Shaping a nanobody for a helical patch on a VapC toxin

A patch that mixes hydrophobic and charged side chains poses an awkward problem: a binder has to cover the greasy parts without burying polar groups that then lack partners. Here the patch is mostly helical and belongs to a VapC family toxin from an Actinomyces type II toxin-antitoxin system, and the binder is a nanobody. All structures and binding effects below are computed, not measured, and may be mistaken.

Target: MIVLDTNVISEPLRPSPDAAVVQWLDKQHPDTLFITTLTVAELRAGIAALAPGRRRTVLNERIEDTVLPAFADRILPFDSAAAHSWALIQTKARAEGRPLPVMDSLIAAIAHSRGYALATRNVKDFTEVDIKILNPWRV

Starting nanobody: EVKLVESGGGLVQPGGSLRLSCAASGSIRSFIKIGWYRQTPGKQRDLVADINIRGKIKYGDSVKGRFTISRDNTKNTVYLQMNSLKPEDTAVYYCYGIRFTLVPYWGQGTQVTVSS

Modelled complex:
């Protein structure tokens, strides 16, 4: 079971997606992939920030009609168990003098609380965290 | 590599029925969306129907109520039941599928001709 961070799931939406990420996603079974409500929020905020027009409409349709429905039962909330995991992650990061970006730390906490792997480009941010990290850019 | 192969096209009289099949060489469950487009000469491909991994179905406006899409995961096959066929349904029908890569896989197409 793998939680995808926002950068991983959004990579295919870019004009020239990274070939390693595309190949990695193509090898996965959809049933094993998860996203978070935080990723849903980030994707929707990104669309809302675009000017009205064809680009915004096309991206909104790809996200809302194709990508997000594929995850329906596999969109994980930030719950009490994730809050406990977040406190552990933040405590370790502070002890090491390495502040974590808030959104990345919340997503990682959800993955940690479930015992799931995290797919992310930001391997360095989580080297001291007890979580399996997968980097689709360096497979 | 995944291939999509259509079958069931042919010649039919107006008001008749056909059933198209699309077989996947790999697991059909690897597609987050799968379905059918059609194309008449000189025009772009138009959506006929698709079904996502959760079973949500979308139909093109011109086929609603006449066509039914279905999926059989055990046979790795998607079907298009076409009823009350009209001459304007004449086209090449393409199976397509999308994974998380968002790059569509296309079949070779099967001709459907509705003529008296």
């Amino acid at each position: 079971m793998i939680v995808l961070d926002t950068n991983v799931i959004s990579e295919p939406l870019r004009p020239s997606p990274d070939a390693a990420v595309v190949q990695w996603l193509d090898k996965q079974h959809p049933d094993t992939l998860f996203i978070t409500t935080l990723t849903v929020a980030e994707l929707r905020a990104g669309i809302a920030a675009l000017a009205p027009g064809r680009r915004r409409t096309v991206l909104n349709e790809r996200i809302e009609d194709t990508v997000l429905p594929a995850f329906a039962d596999r969109i994980l909330p930030f719950d009490s168990a994730a809050a406990h995991s977040w406190a552990l992650i933040q405590t370790k990061a502070r002890a090491e003098g390495r502040p974590l970006p808030v959104m990345d730390s919340l997503i990682a906490a959800i993955a940690h609380s479930r015992g799931y792997a995290l797919a992310t480009r930001n391997v360095k941010d989580f080297t001291e965290v007890d979580i399996k990290i997968l980097n689709p850019w360096r497979v | 590599e995944v291939k999509l192969v259509e079958s069931g096209g042919g010649l039919v009289q107006p008001g008749g029925s056909l059933r198209l099949s699309c077989a996947a060489s790999g697991s059909i469950r690897s597609f987050i969306k799968i379905g059918w487009y059609r194309q008449t000469p000189g025009k772009q491909r138009d959506l006929v129907a698709d079904i996502n991994i959760r079973g949500k179905i979308k139909y093109g406006d011109s086929v609603k109520g006449r066509f039914t899409i279905s999926r059989d995961n055990t046979k790795n096959t998607v079907y298009l039941q076409m009823n009350s066929l009209k001459p304007e349904d004449t086209a090449v029908y393409y199976c397509y599928g999308i994974r998380f890569t968002l790059v569509p896989y296309w079949g070779q197409g099967t001709q459907v001709t509705v003529s008296s």

Numbering runs sequentially along each chain, without an antibody scheme. Substitutions are always in the nanobody, and each step is compared with the working design, the best so far.

1. F100Y, L102T and Y105F together make computed binding drop sharply. In the starting CDR3, F100 lies against target I9, P30, L33, A70 and F71, L102 against target P12, L13, R62 and V67, and Y105 hydrogen-bonds to target D26. The variant has no reliable docked position. Bringing hydroxyls into hydrophobic surroundings while removing one that had a partner is a plausible cause.

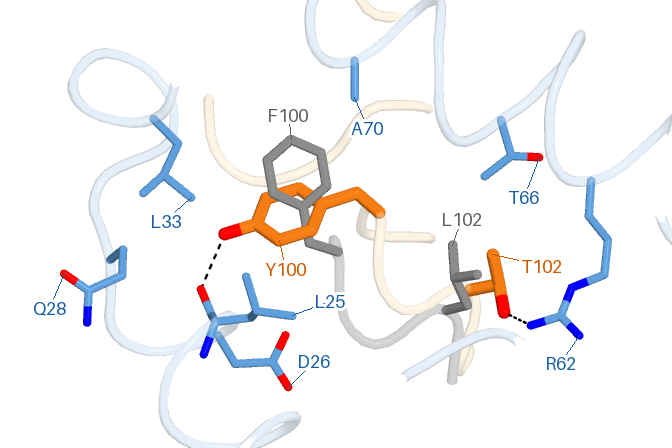
F100Y and L102T near target L25, L33, R62 and A70, with old side chains gray, new ones orange and target residues blue. Dashes in these pictures mark polar contacts in a single prediction; the text goes by what most predictions agree on, which may be fewer bonds.

2. With I53V, R99Y, F100L and L102V, predicted affinity decreases greatly. Nanobody R99 had formed a salt bridge with target D26, which tyrosine cannot do, and the other substitutions all shrink hydrophobic side chains that touched the target. The model cannot settle on a complex, so the blame stays unassigned.

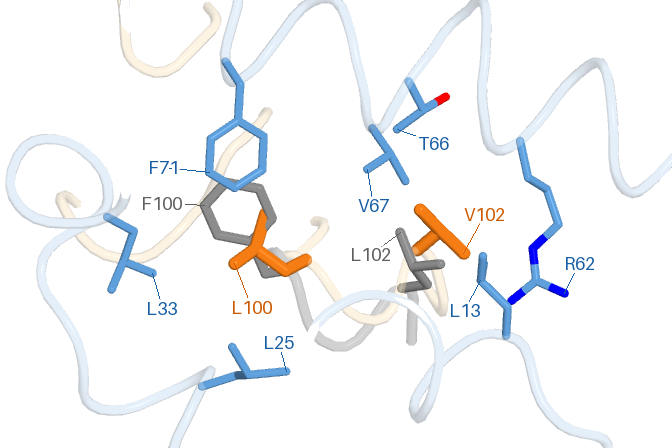
F100L and L102V among target L13, L25, V67 and F71.

3. The modelled interaction gets stronger with R29S, F100L and T101S, and all are carried forward. S29 gives up a salt bridge to target D31, and L100 keeps only target F71 from the phenylalanine's contacts. S101 still touches target V22 and now hydrogen-bonds to target D26 through both backbone and side chain. Those bonds may outweigh the losses, though no substitution is tested alone.

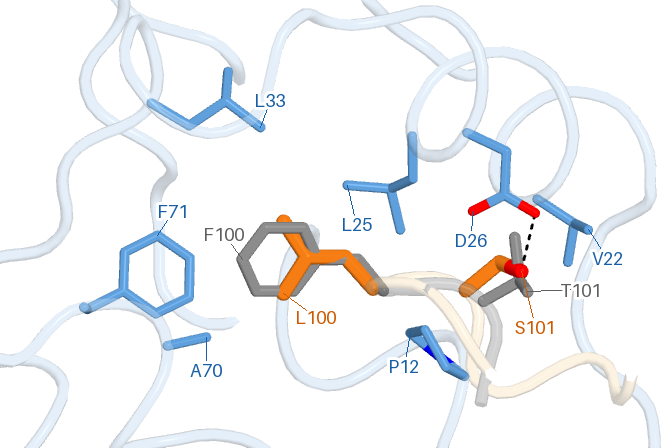
F100L and T101S with target V22, D26 and F71.

4. N52G, R99W and L100F bring computed binding down. F100 spreads over target L25, P30, L33, A70 and F71, yet the extra contact does not rescue the combination. W99 rests on target D26 and P30 but lacks arginine's hydrogen bond to the D26 backbone, and G52 loses a faint touch on target D65 and P69. Placing an uncharged ring beside an aspartate may be the cost.

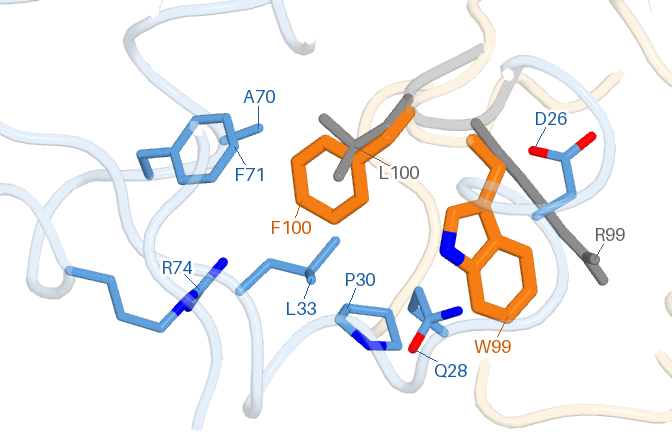
L100F and R99W beside target D26, P30, L33 and F71.

5. Predicted affinity falls steeply after I32Q, R54Y and R99H, with no trustworthy complex to inspect. In the working design, I32 of CDR1 covers target T66 and A70, R54 of CDR2 pairs with target D73, and R99 meets target D26. A nonpolar contact turns polar and the arginines' charges disappear, any of which could contribute.

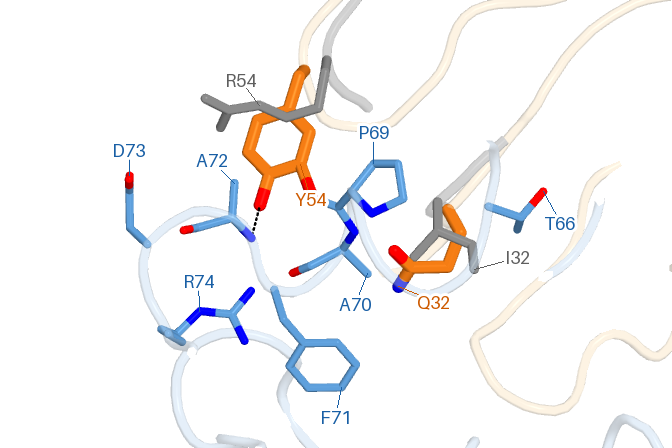
R54Y and I32Q near target T66, A70, A72 and D73.

6. I32N, K33F and K56N leave the modelled interaction much weaker. N32 holds target A70 but lets go of T66. F33 only grazes target D65 and T66, whereas lysine lay against T66 and hydrogen-bonded to it, and N56 loses a slight contact with target D65. The common thread appears to be a looser hold on this stretch of helix.

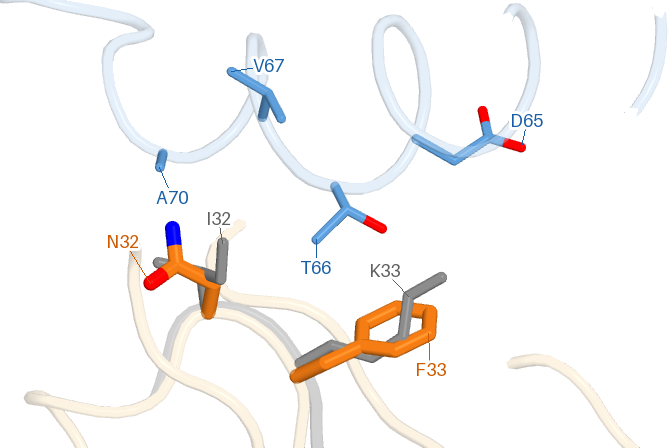
I32N and K33F facing target D65, T66 and A70.

7. S101G with L102I leaves computed binding about level, and neither is kept. G101 retains the backbone hydrogen bond to target D26, which needs no side chain. I102 touches only target P12, while nanobody V103 takes up the contact with target V22 that S101 had made. This shift may compensate, and it suggests that the serine hydroxyl is dispensable.

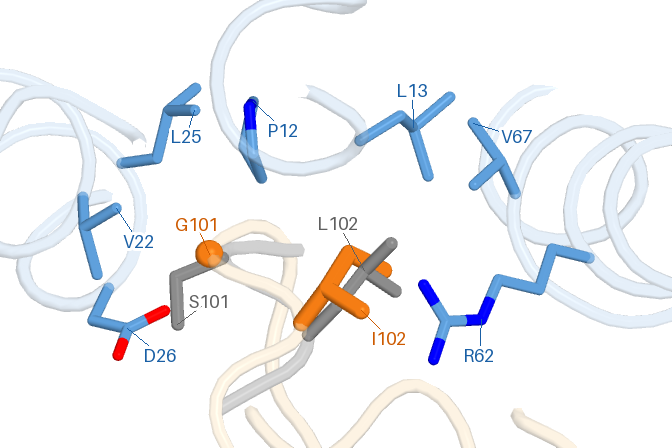
L102I and S101G with target P12, L13, V22 and D26.

8. For K33S, I98L and S101Y, predicted affinity is far lower. Nanobody K33 and I98 both leaned on target T66, and S101 sat close against target V22 and D26. No dependable binding geometry emerges. Serine may be too short to replace the lysine, and tyrosine too large to replace the serine.

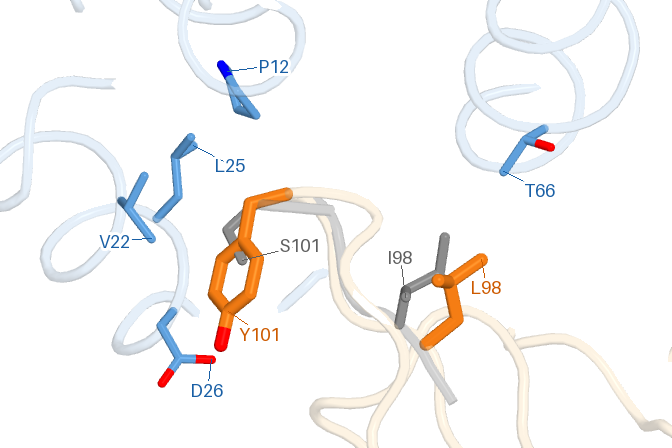
S101Y and I98L near target V22, D26 and T66.

9. Computed binding goes far down with S30A, L100I and S101Y, and the nanobody's placement is uncertain. S30 had only brushed target P30, and isoleucine keeps the hydrophobic character that L100 offered target F71. That makes the tyrosine, shared with step 8, the main suspect, although it is not isolated.

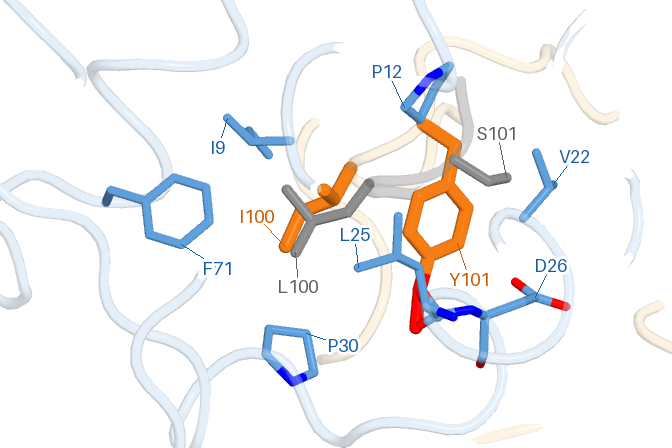
L100I and S101Y with target V22, L25, D26 and F71.

10. S101M and L102V greatly weaken the modelled interaction. M101 touches target V22 and D26 but makes none of serine's hydrogen bonds. V102 reaches only target L13, leaving P12, R62 and V67, and nanobody I53 slips off target A70. A longer side chain next to a shorter one probably spoils how the loop sits.

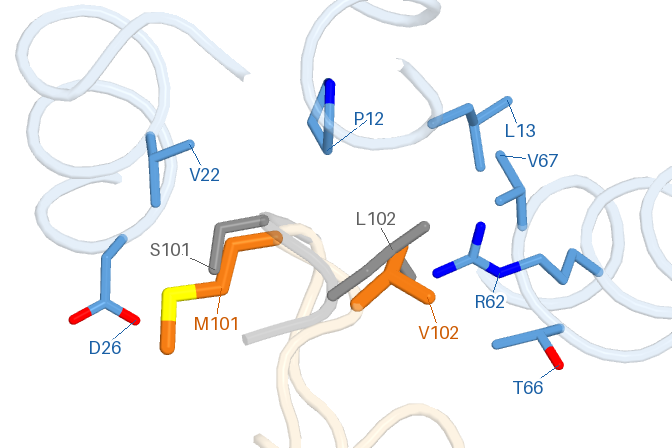
L102V and S101M beside target L13, V22, D26 and V67.

11. Predicted affinity hardly moves with I32L, K58A, L100I and S101V, so the working design stands. L32 adds target P30 to T66 and A70, and I100 adds target I9 and L25 to F71. V101 touches target V22 and D26 without hydrogen bonds, nanobody R99 loses its packing against target D26, and position 58 is uninvolved either way. Hydrophobic gains may offset the losses at the aspartate.

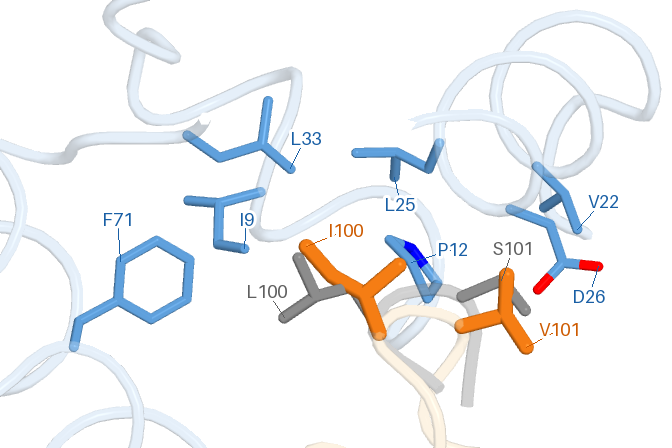
L100I and S101V among target I9, V22, L25, D26 and F71.

12. S30K and R99K increase predicted affinity, and both join the working design. Where serine hardly reached target P30, K30 lies along target H29 and P30 and hydrogen-bonds to the backbone of target K27. K99 stays against target D26, though without arginine's bond to its backbone. The longer reach from CDR1 is the likelier source of the gain.

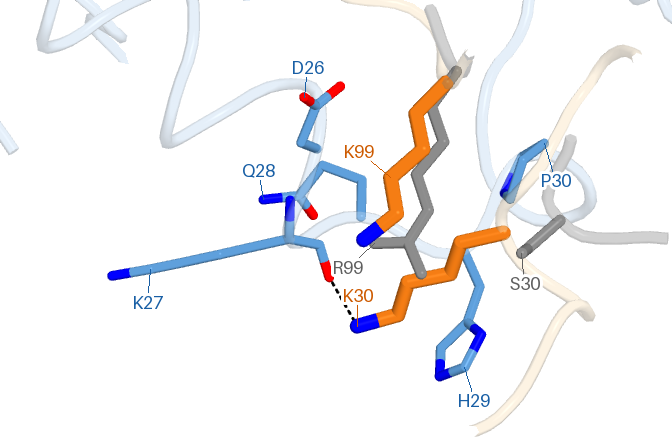
S30K and R99K next to target D26, K27, H29 and P30.

13. Computed binding goes up with K33L, I34V, I53A and R54V, which are all kept. Nanobody L33 rests on target T66, giving up lysine's hydrogen bonds to T66 and the D65 backbone. A53 keeps target A70 but not P30, V54 trades target A72 and the D73 salt bridge for P69, and V34 makes no lasting contact. Nanobody K58 gains a salt bridge to target D65. Compact nonpolar side chains may let CDR2 settle better against the helix.

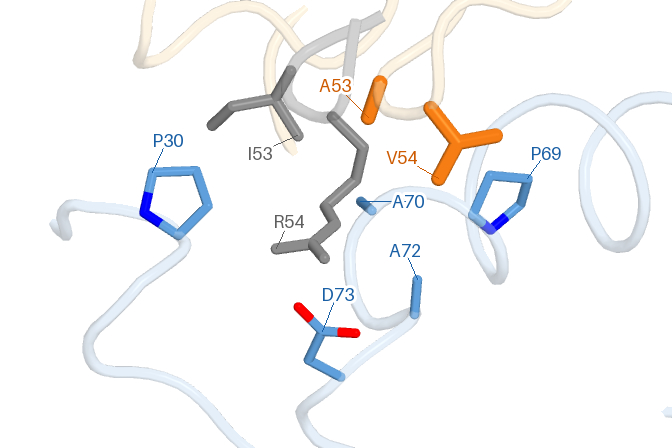
R54V and I53A near target P69, A70, A72 and D73.

14. L33S, A53G and L100I make the modelled interaction weaker. S33 scarcely reaches target T66, and G53 leaves target A70 for a glancing contact with P69. Nanobody K56 loses its salt bridge to target D65, and I98 its contact with target T66. I100 adds target L33 to L25 and F71, so the trouble more likely lies in the trimmed side chains.

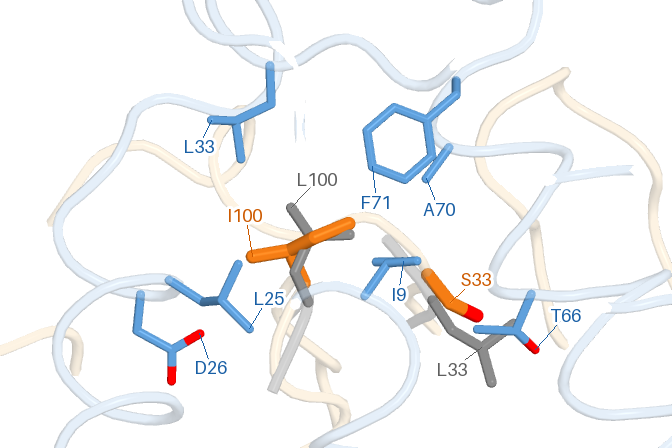
L100I and L33S with target L25, L33, T66 and F71.

15. After I32Q, L100N and S101I, predicted affinity decreases sharply and no convincing complex forms in the model. Amides replace the hydrocarbon that covered target T66 and A70 from position 32, and target L25 and F71 from position 100. Such groups are costly to bury without partners, and I101 also removes the hydroxyl that bonded to target D26.

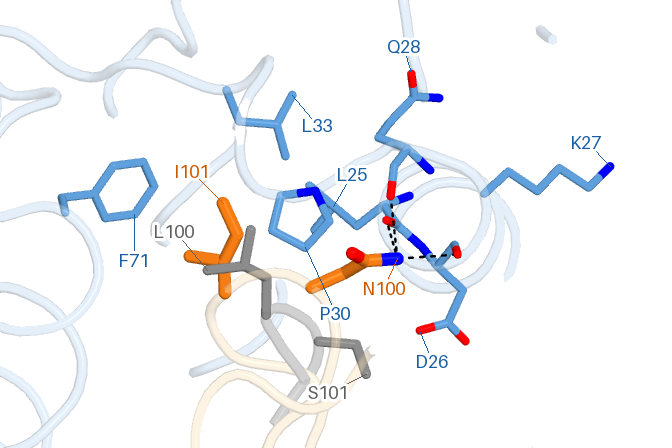
L100N and S101I near target L25, D26 and F71.

16. K30R, L33Q and Y105K produce no real change in computed binding and are not adopted. R30 hydrogen-bonds to the backbone of target K27 and Q28 but leaves P30. Q33 both touches and hydrogen-bonds to target T66, so a polar residue can apparently serve here. K105 loses only a marginal contact with target D26, while nanobody S29 and I98 release target H29 and T66, respectively.

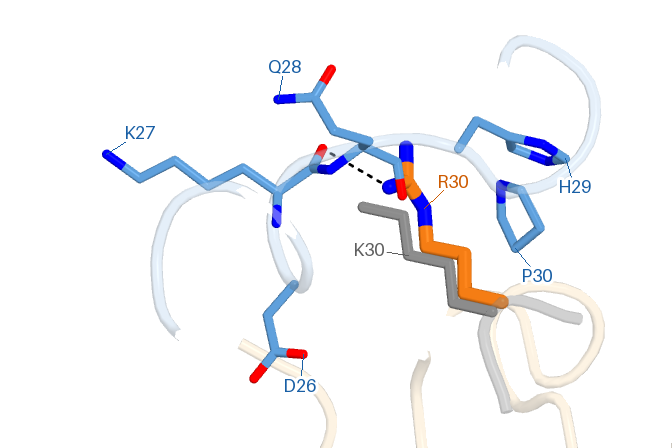
K30R beside target K27, Q28, H29 and P30.

17. The modelled interaction becomes far weaker with S101Y and Y105K. Y101 meets target V22 and D26 without serine's hydrogen bonds. Nanobody K99 gains a salt bridge to target D26, but S29 and K30 lose their hydrogen bonds and I98 leaves target T66. Since Y105K was tolerated in step 16, the likely cause is the bulky ring displacing the loops.

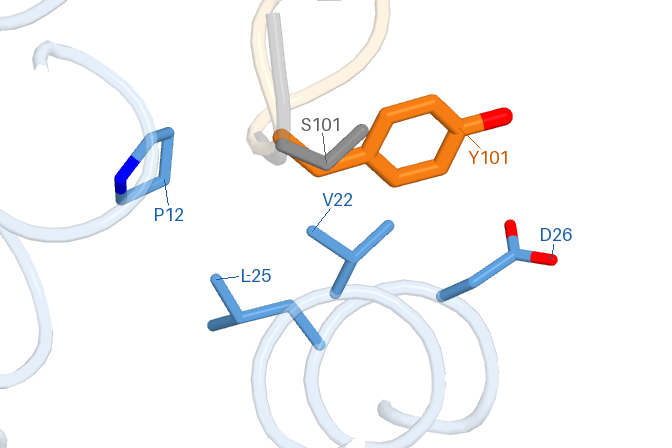
S101Y with target P12, V22, L25 and D26.

18. With I28L and I57A, predicted affinity stays essentially the same, and neither is retained. These positions have no stable contact with the target before or after. Elsewhere, nanobody K56, I98 and L102 lose target D65, T66 and V67, respectively, and the contacts do not explain why this costs so little.

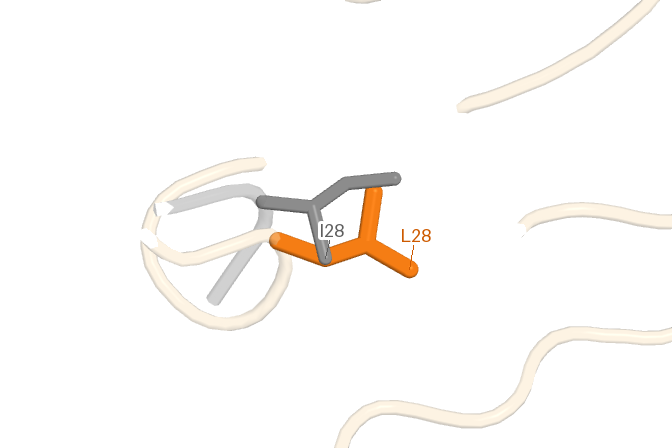
I28L, with no target residue close enough to be drawn.

The best design overall comes from step 13 and carries R29S, S30K, K33L, I34V, I53A, R54V, R99K, F100L and T101S. Its predicted binding is far stronger than the starting nanobody's, and its interface is modelled with confidence.

Final nanobody: EVKLVESGGGLVQPGGSLRLSCAASGSISKFILVGWYRQTPGKQRDLVADINAVGKIKYGDSVKGRFTISRDNTKNTVYLQMNSLKPEDTAVYYCYGIKLSLVPYWGQGTQVTVSS

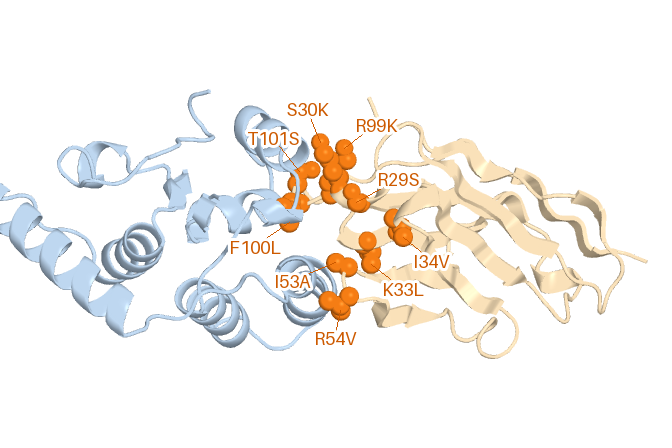
The final complex, with the target pale blue, the nanobody pale orange and side chains that differ from the start as orange spheres.

The predictions favor a CDR3 with leucine at 100 against target L25 and F71, leucine at 102 against target P12, L13, R62 and V67, and a small residue between them, preferably serine, at target V22 and D26. Isoleucine can be tolerated at 100 or 102. Lysine or arginine suits position 99 beside target D26, and position 30, where it reaches the target K27 backbone.

Along target T66, P69 and A70, they favor an aliphatic residue at 32, a flexible, reasonably long one at 33, isoleucine at 98 and compact nonpolar ones at 53 and 54, with nanobody K56 and K58 pairing with target D65.

What to avoid is inferred mostly from combined substitutions: tyrosine or methionine at 101, rings at 99, polar groups at 32 or 100, valine or threonine at 102, and serine or phenylalanine at 33 all appear only in designs with weaker predicted binding.